# Reading a Designed Interface, One Mutant at a Time

The target is a DUF6973 domain-containing protein from Amycolatopsis.

Target sequence: MRKGLLGLKEFADIRQDALHVAEGKFDGKGLTDGHADAFRHAYWNAMMTQRYGEEWARDFATAHERNPTSHHVPVAMDLHNNEVGRSIARANPDAGSEELANLVEQAVKDGKMVVIDKNDTLVSSSESPPGETRETKNEP

Starting binder sequence: SLEELDDELVALLYEVARTGDVDLIDEAIAVAREYIAEINNSPDAGNYRSEIYFSYLSIAFLRALKPEILAQ

All structures and effects described here are computed by a structural model; they are plausible, but no experiment has verified them.

## 1. Arg49→Glu with Leu65→Phe

Both replacements sit on helix 3 of the binder. Arg49 forms salt bridges with the target's Asp33, Asp37 and Asp78 and rests against its Pro74. Leu65 nestles against the target's Gly4, Leu5 and Leu8.

Grafting this pair onto the parent sequence is predicted to loosen its grip on the target, so the parent stays as it was. Phe65 keeps all of Leu65's contacts, but Glu49 has only faint contact with the target's Thr32 and Val73. A likely reason is charge: an acid cannot pair with three aspartates. Binder Asn40 also loses its contacts with the target's Asn67 and Thr69.

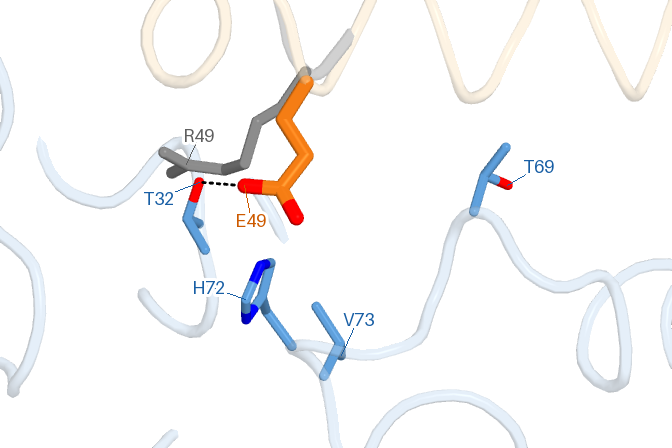
Arg49→Glu near the target's Thr32, Thr69, His72 and Val73, with the old side chain in gray, the new one in orange and target residues in blue. Here and below, any dashes link polar atoms that lie close in one sampled model; the text follows the consensus of the predictions, so the two can differ.

## 2. Phe54→Thr with Ser58→Leu

Phe54, on helix 3, sits among the target's Phe11, Arg15, Ala18 and Trp44. Ser58, one turn further along, has only slight contact with Phe11.

Bearing both substitutions, the binder is predicted to bind the target far less strongly, and neither is kept. Leu58 does gain a firmer contact with Phe11, but Thr54 retains only Trp44. Threonine is probably too small to replace the lost aromatic surface.

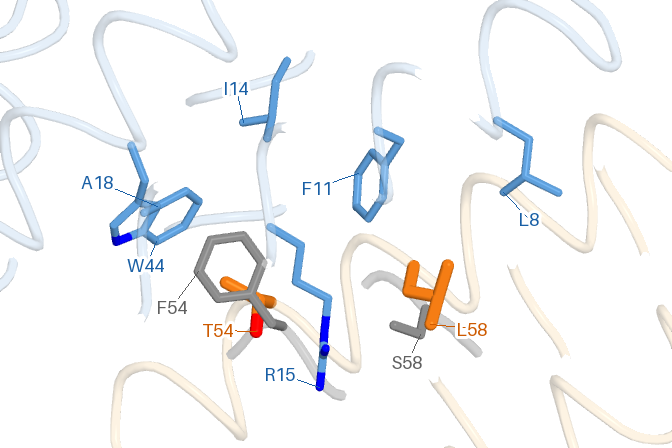
Phe54→Thr and Ser58→Leu beside the target's Leu8, Phe11, Ile14, Arg15, Ala18 and Trp44.

## 3. Asn47→Leu with Leu62→Met

Asn47, at the start of helix 3, hydrogen-bonds to the target's Thr32. Leu62, on the same helix, touches the target's Leu8.

Of the two, the parent sequence and this mutant, the better predicted binder is neither: they come out about level, and the parent is retained. Leu47 gives up Thr32 and leans on the target's Thr136 instead, while Met62 still covers Leu8. The second swap trades one greasy side chain for another, which may be why it does little harm.

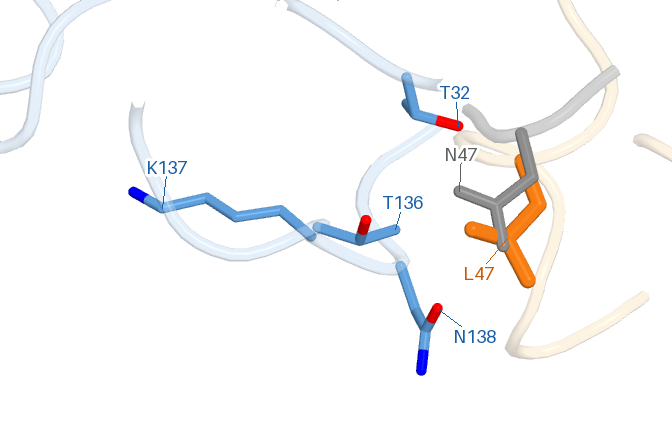
Asn47→Leu near the target's Thr32, Thr136, Lys137 and Asn138.

## 4. Phe61→Leu with Leu65→Asn

Phe61, on helix 3, reaches the target's Lys3, Gly7, Leu8, Phe11 and Tyr52. Leu65 lies one turn on, against Gly4, Leu5 and Leu8.

This mutant is predicted to engage the target much less strongly than the parent sequence does, and it is set aside. The model cannot place it reliably, so there are no new contacts to interpret. One plausible reading is that a smaller residue and a polar one together weaken a greasy patch.

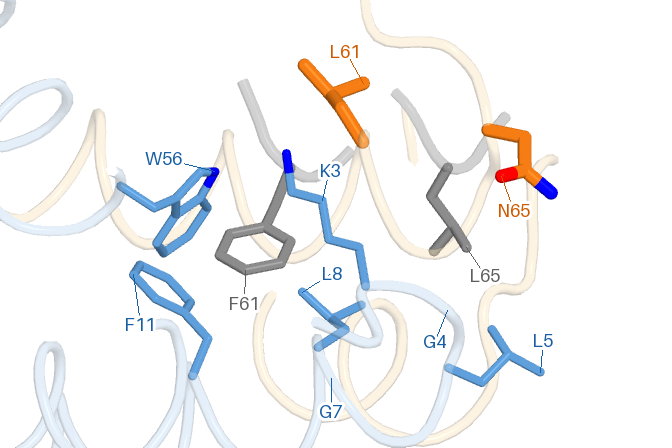
Phe61→Leu and Leu65→Asn, laid onto the earlier pose near the target's Lys3, Gly4, Leu5, Gly7, Leu8, Phe11 and Trp56.

## 5. Tyr53→Phe with Ile69→Val

Tyr53, on helix 3, lies against the target's His41, Trp44 and His64. Ile69, near the end of that helix, only grazes Leu5.

Grafting these two replacements onto the parent sequence is predicted to weaken its hold on the target; the parent goes forward unchanged. Phe53 keeps Trp44 and His64, gains Ala61 and loses His41, while Val69 touches as little as Ile69 did. Phenylalanine lacks tyrosine's polar hydroxyl, a possible handicap beside histidines.

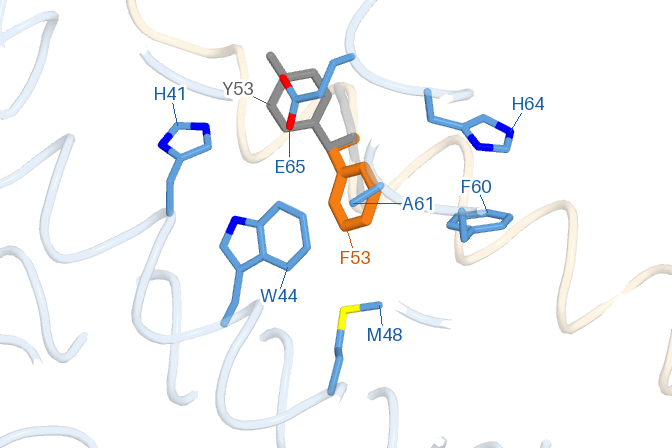
Tyr53→Phe near the target's His41, Trp44, Met48, Phe60, Ala61, His64 and Glu65.

## 6. Ile36→His with Arg49→Phe

Ile36, on helix 2, has slight contact with the target's Asn67. Arg49 still holds its three aspartates and Pro74.

With both substitutions in place, the binder is predicted to bind far less strongly, so the parent remains. His36 touches Asn67 no better than Ile36 did. Phe49 rests on Pro74 and Asp78 but, being uncharged, can form no salt bridge. The whole pose also shifts, and Asn47 and Ser50 on the binder lose contacts with the target's Thr32 and Arg40.

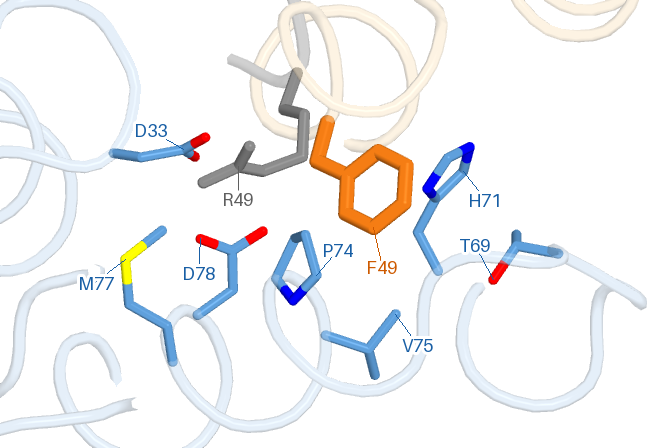
Arg49→Phe near the target's Asp33, Thr69, His71, Pro74, Val75, Met77 and Asp78.

## 7. Arg49→Asp with Ser50→Asp

Arg49 pairs with the target's acids. Its neighbor Ser50 hydrogen-bonds to the target's Arg40.

Of the parent sequence and this mutant, the better predicted binder is the parent. Asp50 gains a salt bridge with Arg40 and a hydrogen bond to His41, yet it also sits near Asp37, whose charge matches its own. Asp49 faces the same problem beside Asp78. Repulsion between acids probably outweighs the new salt bridge.

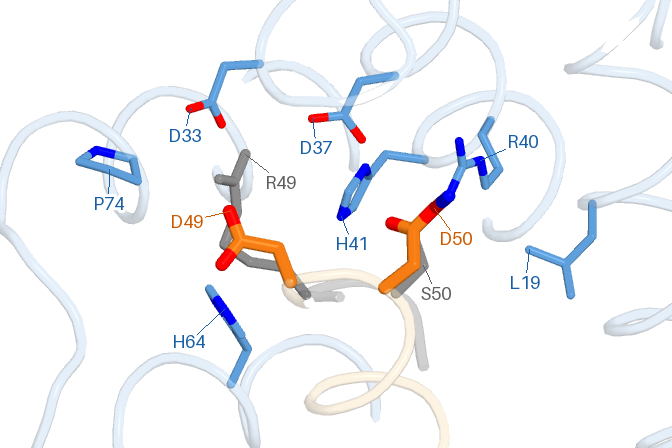
Arg49→Asp and Ser50→Asp near the target's Leu19, Asp33, Asp37, Arg40, His41, His64 and Pro74.

## 8. Tyr14→Trp with Arg49→His

Tyr14, on helix 1, touches the target's Lys9 and Ala12 and hydrogen-bonds to both the backbone and the side chain of Asp13. Arg49 is as before.

The mutant is predicted to engage the target less strongly than the parent sequence, which stays in place. Trp14 keeps Ala12 and one hydrogen bond to Asp13, picks up Gln16 and loses Lys9. His49 hydrogen-bonds to Asp33 and Asp78 and still meets Pro74, but its salt bridges are gone. Histidine is usually only partly charged, so it may be a weak stand-in for arginine.

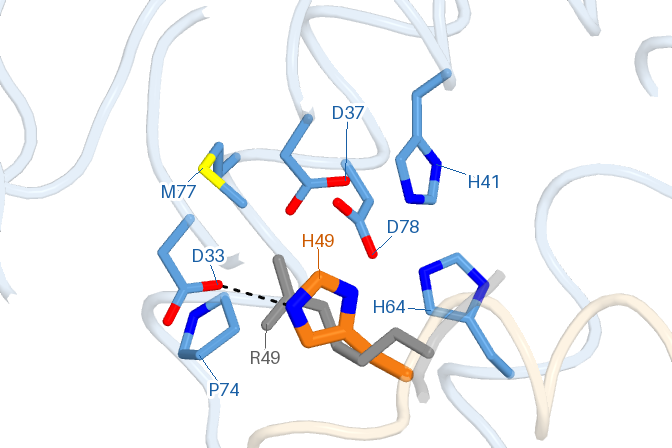
Arg49→His near the target's Asp33, Asp37, His41, His64, Pro74, Met77 and Asp78.

## 9. Arg49→Asp with Leu57→Gln

Arg49→Asp returns with a new partner. Leu57, in the middle of helix 3, lies against the target's Phe11 and Phe60.

Grafting this pair onto the parent sequence is predicted to loosen its grip severely, and the parent carries on. Asp49 now sits near both Asp37 and Asp78, again like against like. Gln57 still touches both phenylalanines, but a polar side chain is likely a poorer match for them than leucine.

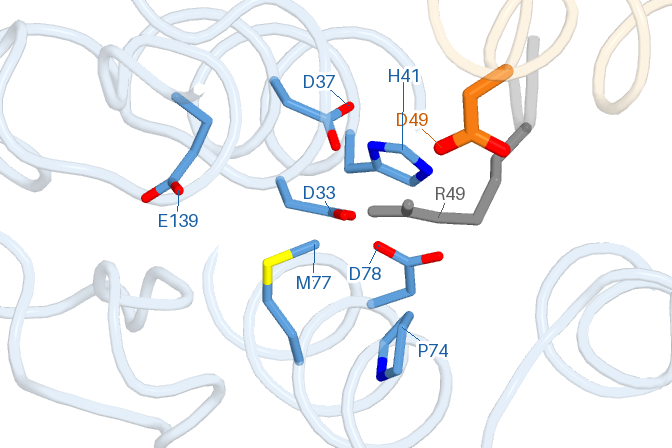
Arg49→Asp near the target's Asp33, Asp37, His41, Pro74, Met77, Asp78 and Glu139.

## 10. Arg49→Lys with Ser50→Gln

This time the positive charge at position 49 is preserved. Ser50 starts with its hydrogen bond to the target's Arg40.

Bearing these substitutions, the binder is nonetheless predicted to bind far less strongly, and the parent is kept. Lys49 pairs with Asp33 alone, losing Asp37, Asp78 and Pro74. Gln50 touches Arg40 without the hydrogen bond, and binder Asn40 loses Asn67 and Thr69. Charge by itself seems not to be enough; arginine's broader head group may matter.

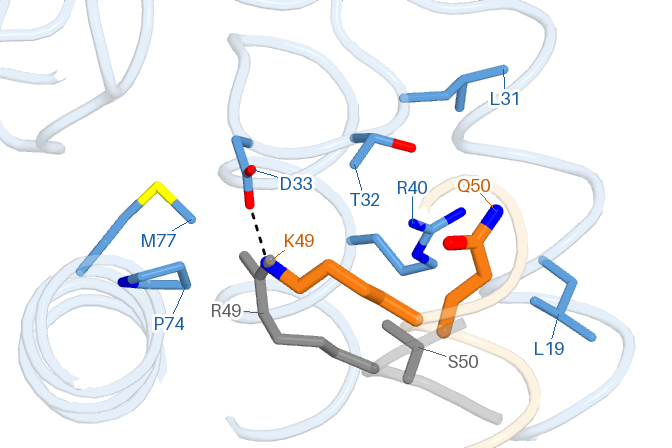
Arg49→Lys and Ser50→Gln near the target's Leu19, Leu31, Thr32, Asp33, Arg40, Pro74 and Met77.

## 11. Leu9→Tyr with Leu65→Met

Leu9, on helix 1, is only lightly in touch with the target's Arg15. Leu65 covers Gly4, Leu5 and Leu8.

Of the two, the parent sequence is the better predicted binder, and it stands. Tyr9 makes fuller contact with Arg15, but Met65 trades Leu5 and Leu8 for Lys3, keeping Gly4. Asn40 also drops its hydrogen bonds to Asn67 and Thr69. Losing greasy contacts at position 65 may contribute, though the two replacements are not separated.

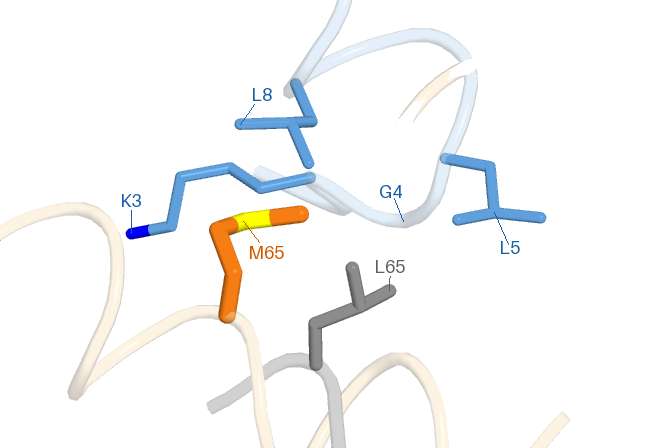
Leu65→Met near the target's Lys3, Gly4, Leu5 and Leu8.

## 12. Ala64→Arg with Glu68→Lys

Ala64, late in helix 3, has no lasting contact with the target. Glu68, one turn on, has a slight one with Gly4.

This mutant is predicted to engage the target more strongly than the parent sequence did. Both replacements are carried forward, making it the new parent. Arg64 lies against the target's Trp56 and forms a salt bridge with Asp59, whereas Lys68 only brushes Met1. The contacts point to the new charge pair as the likelier source of the gain, but the two changes came together.

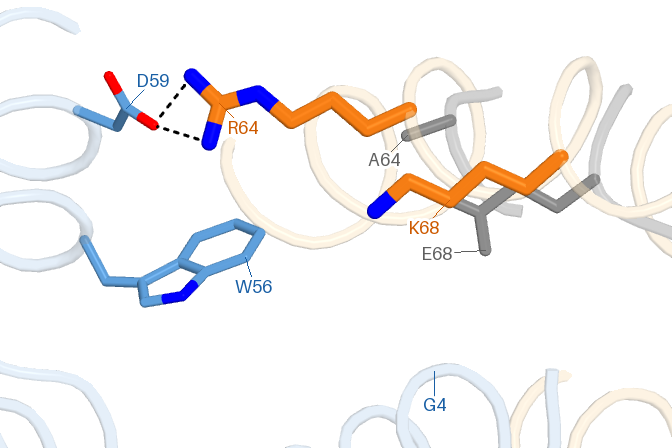
Ala64→Arg and Glu68→Lys near the target's Gly4, Trp56 and Asp59.

## 13. Ser50→Asn with Phe61→His

In the new parent, Ser50 still hydrogen-bonds to Arg40, and Phe61 touches the target's Gly7, Leu8, Phe11 and Tyr52.

Grafting the pair onto the parent sequence is predicted to weaken its grip, so neither is adopted. Asn50 spreads over Arg40, His41 and Trp44 but loses the hydrogen bond. His61 keeps Leu8 and Phe11, adds Trp56 and loses Gly7 and Tyr52. Histidine is smaller and more polar than phenylalanine, which probably suits this greasy site less well.

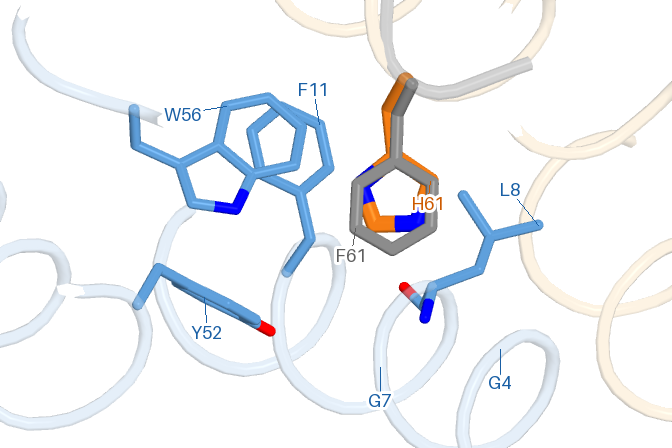
Phe61→His near the target's Gly4, Gly7, Leu8, Phe11, Tyr52 and Trp56.

## 14. Asp6→Glu with Asn47→His

Asp6, on helix 1, forms a salt bridge with the target's Arg15. Asn47 now hydrogen-bonds to both Thr32 and Thr136.

Bearing these substitutions, the binder is predicted to bind with about the same strength, and the parent is retained. Glu6 keeps the salt bridge, as expected from its matching charge. His47 holds on to Thr32 but releases Thr136.

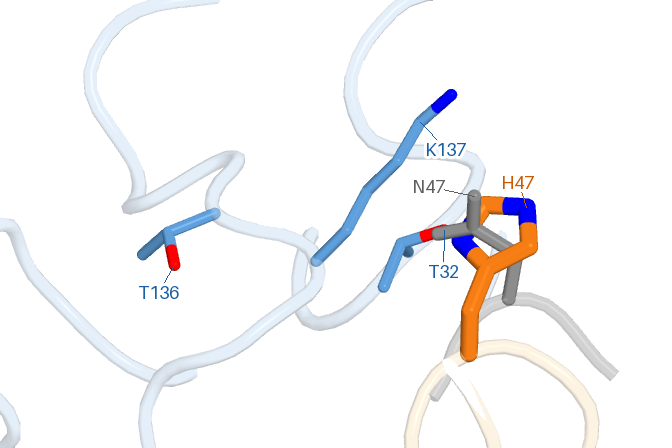
Asn47→His near the target's Thr32, Thr136 and Lys137.

## 15. Arg49→Ala with Ile52→Ser

Arg49 keeps its usual aspartates and Pro74. Ile52, on helix 3, rests on the target's Asn67.

Of the parent sequence and this mutant, the parent is by far the better predicted binder, and it goes forward. Ala49 touches only Leu31, and Ser52 finds no steady partner. Both side chains are smaller than the originals, and alanine has no charge to offer the aspartates.

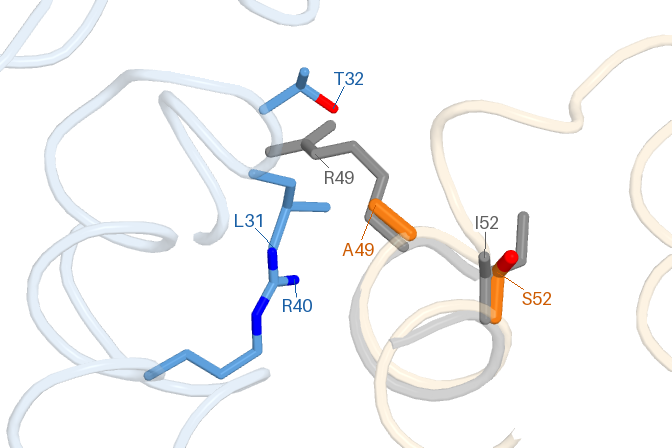
Arg49→Ala and Ile52→Ser near the target's Leu31, Thr32 and Arg40.

## 16. Phe54→Met with Leu62→Gly

Phe54 touches the target's Phe11, Arg15 and Trp44; Leu62 covers Leu8.

The mutant is predicted to engage the target far less strongly than the parent sequence, which remains unchanged. Its placement is too uncertain to yield contacts. Methionine is greasy but not aromatic, and glycine has no side chain at all, so lost packing is a reasonable guess.

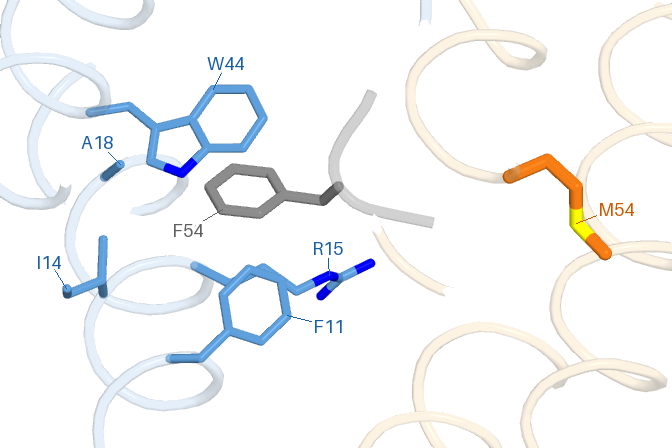
Phe54→Met, laid onto the earlier pose near the target's Phe11, Ile14, Arg15, Ala18 and Trp44.

## 17. Asn40→Glu with Phe61→His

Asn40, on helix 2, hydrogen-bonds to the target's Asn67 and Thr69 and touches Pro68. Phe61→His appears again with a different partner.

Grafting both onto the parent sequence is predicted to loosen its grip badly, and the parent holds. Glu40 keeps only Pro68, while His61 keeps Phe11 and Tyr52 but loses Gly7 and Leu8. The lost hydrogen bonds and the poorer fit of a polar ring may both contribute.

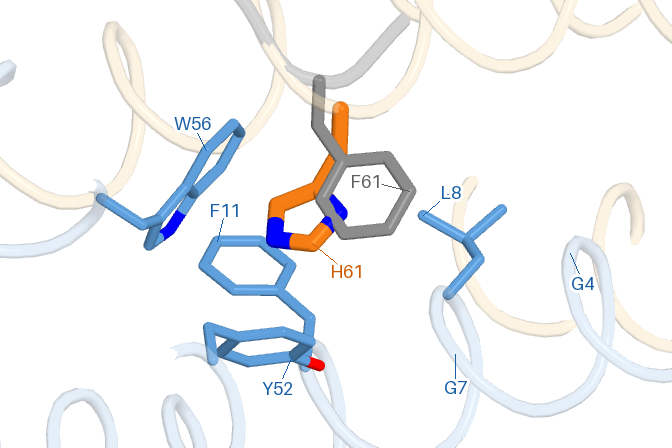
Phe61→His near the target's Gly4, Gly7, Leu8, Phe11, Tyr52 and Trp56.

## 18. Tyr53→Glu with Ile69→Val

In the current parent, Tyr53 touches His41, Trp44, Phe60, His64 and Asp78, with a hydrogen bond to Asp78. Ile69 rests on Met1.

Bearing this pair, the binder is predicted to bind the target more strongly, and both replacements are carried forward. Glu53 hydrogen-bonds to the target's His41, His64 and Asn82, although it sits near the like-charged Asp78. Val69 still touches Met1. An acid among polar partners is a likely advantage, one that phenylalanine could not offer.

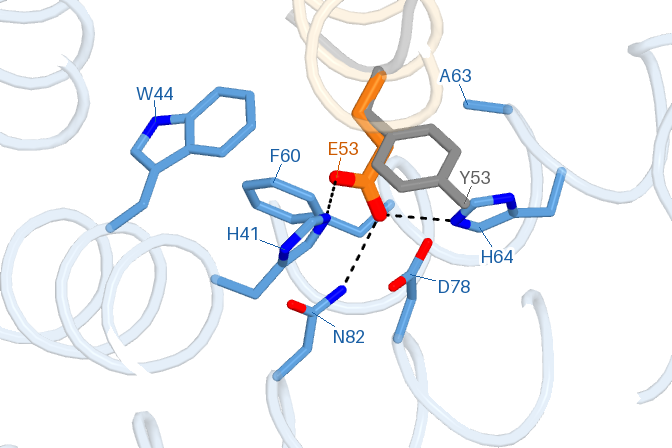
Tyr53→Glu near the target's His41, Trp44, Phe60, Ala63, His64, Asp78 and Asn82.

## The best design

The overall best is the starting sequence with Ala64→Arg, Glu68→Lys, Tyr53→Glu and Ile69→Val. It is predicted to bind far more strongly than the start.

Final binder sequence: SLEELDDELVALLYEVARTGDVDLIDEAIAVAREYIAEINNSPDAGNYRSEIEFSYLSIAFLRRLKPKVLAQ

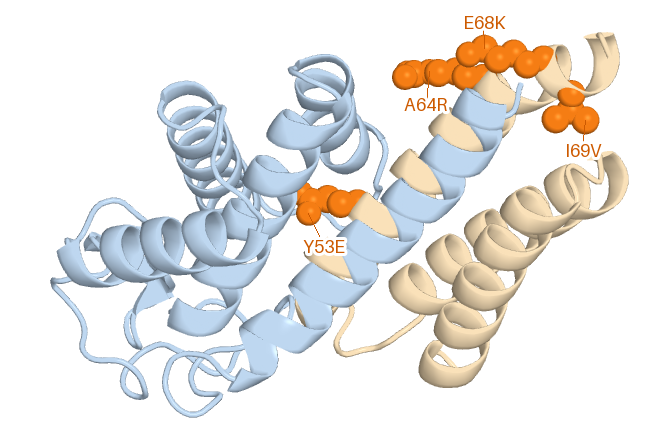
The whole final complex, with the target in pale blue, the binder in pale orange and the side chains that differ from the start as orange spheres.

## What this target wants from a binder

The predictions favor a third helix that carries most of the interface. At position 49 they favor arginine, facing Asp33, Asp37 and Asp78. Acids, histidine, phenylalanine, alanine and even lysine all accompany losses there, though always alongside a second replacement.

Further along, they favor large aromatic side chains at positions 54 and 61, and leucine at 57 and 65, against the target's greasy surface. Smaller or more polar substitutes appear only in weaker mutants, again never tested alone. Position 62 seems to accept methionine as well as leucine.

Polar and charged side chains pay off where the target offers partners. Arginine at 64 can reach Asp59, and glutamate at 53 can reach His41, His64 and Asn82. Phenylalanine at 53 fared worse than tyrosine when paired with the same Ile69→Val, which suggests that position 53, not 69, drives the difference. On helix 1, an acid at position 6 suits Arg15, whether aspartate or glutamate. On helix 2, asparagine at 40 looks worth keeping for Asn67 and Thr69. Position 47 appears tolerant.

Above all, the predictions favor avoiding acids beside the aspartate cluster and polar groups against the greasy patch. Testing replacements singly would show which of these lessons stand on their own.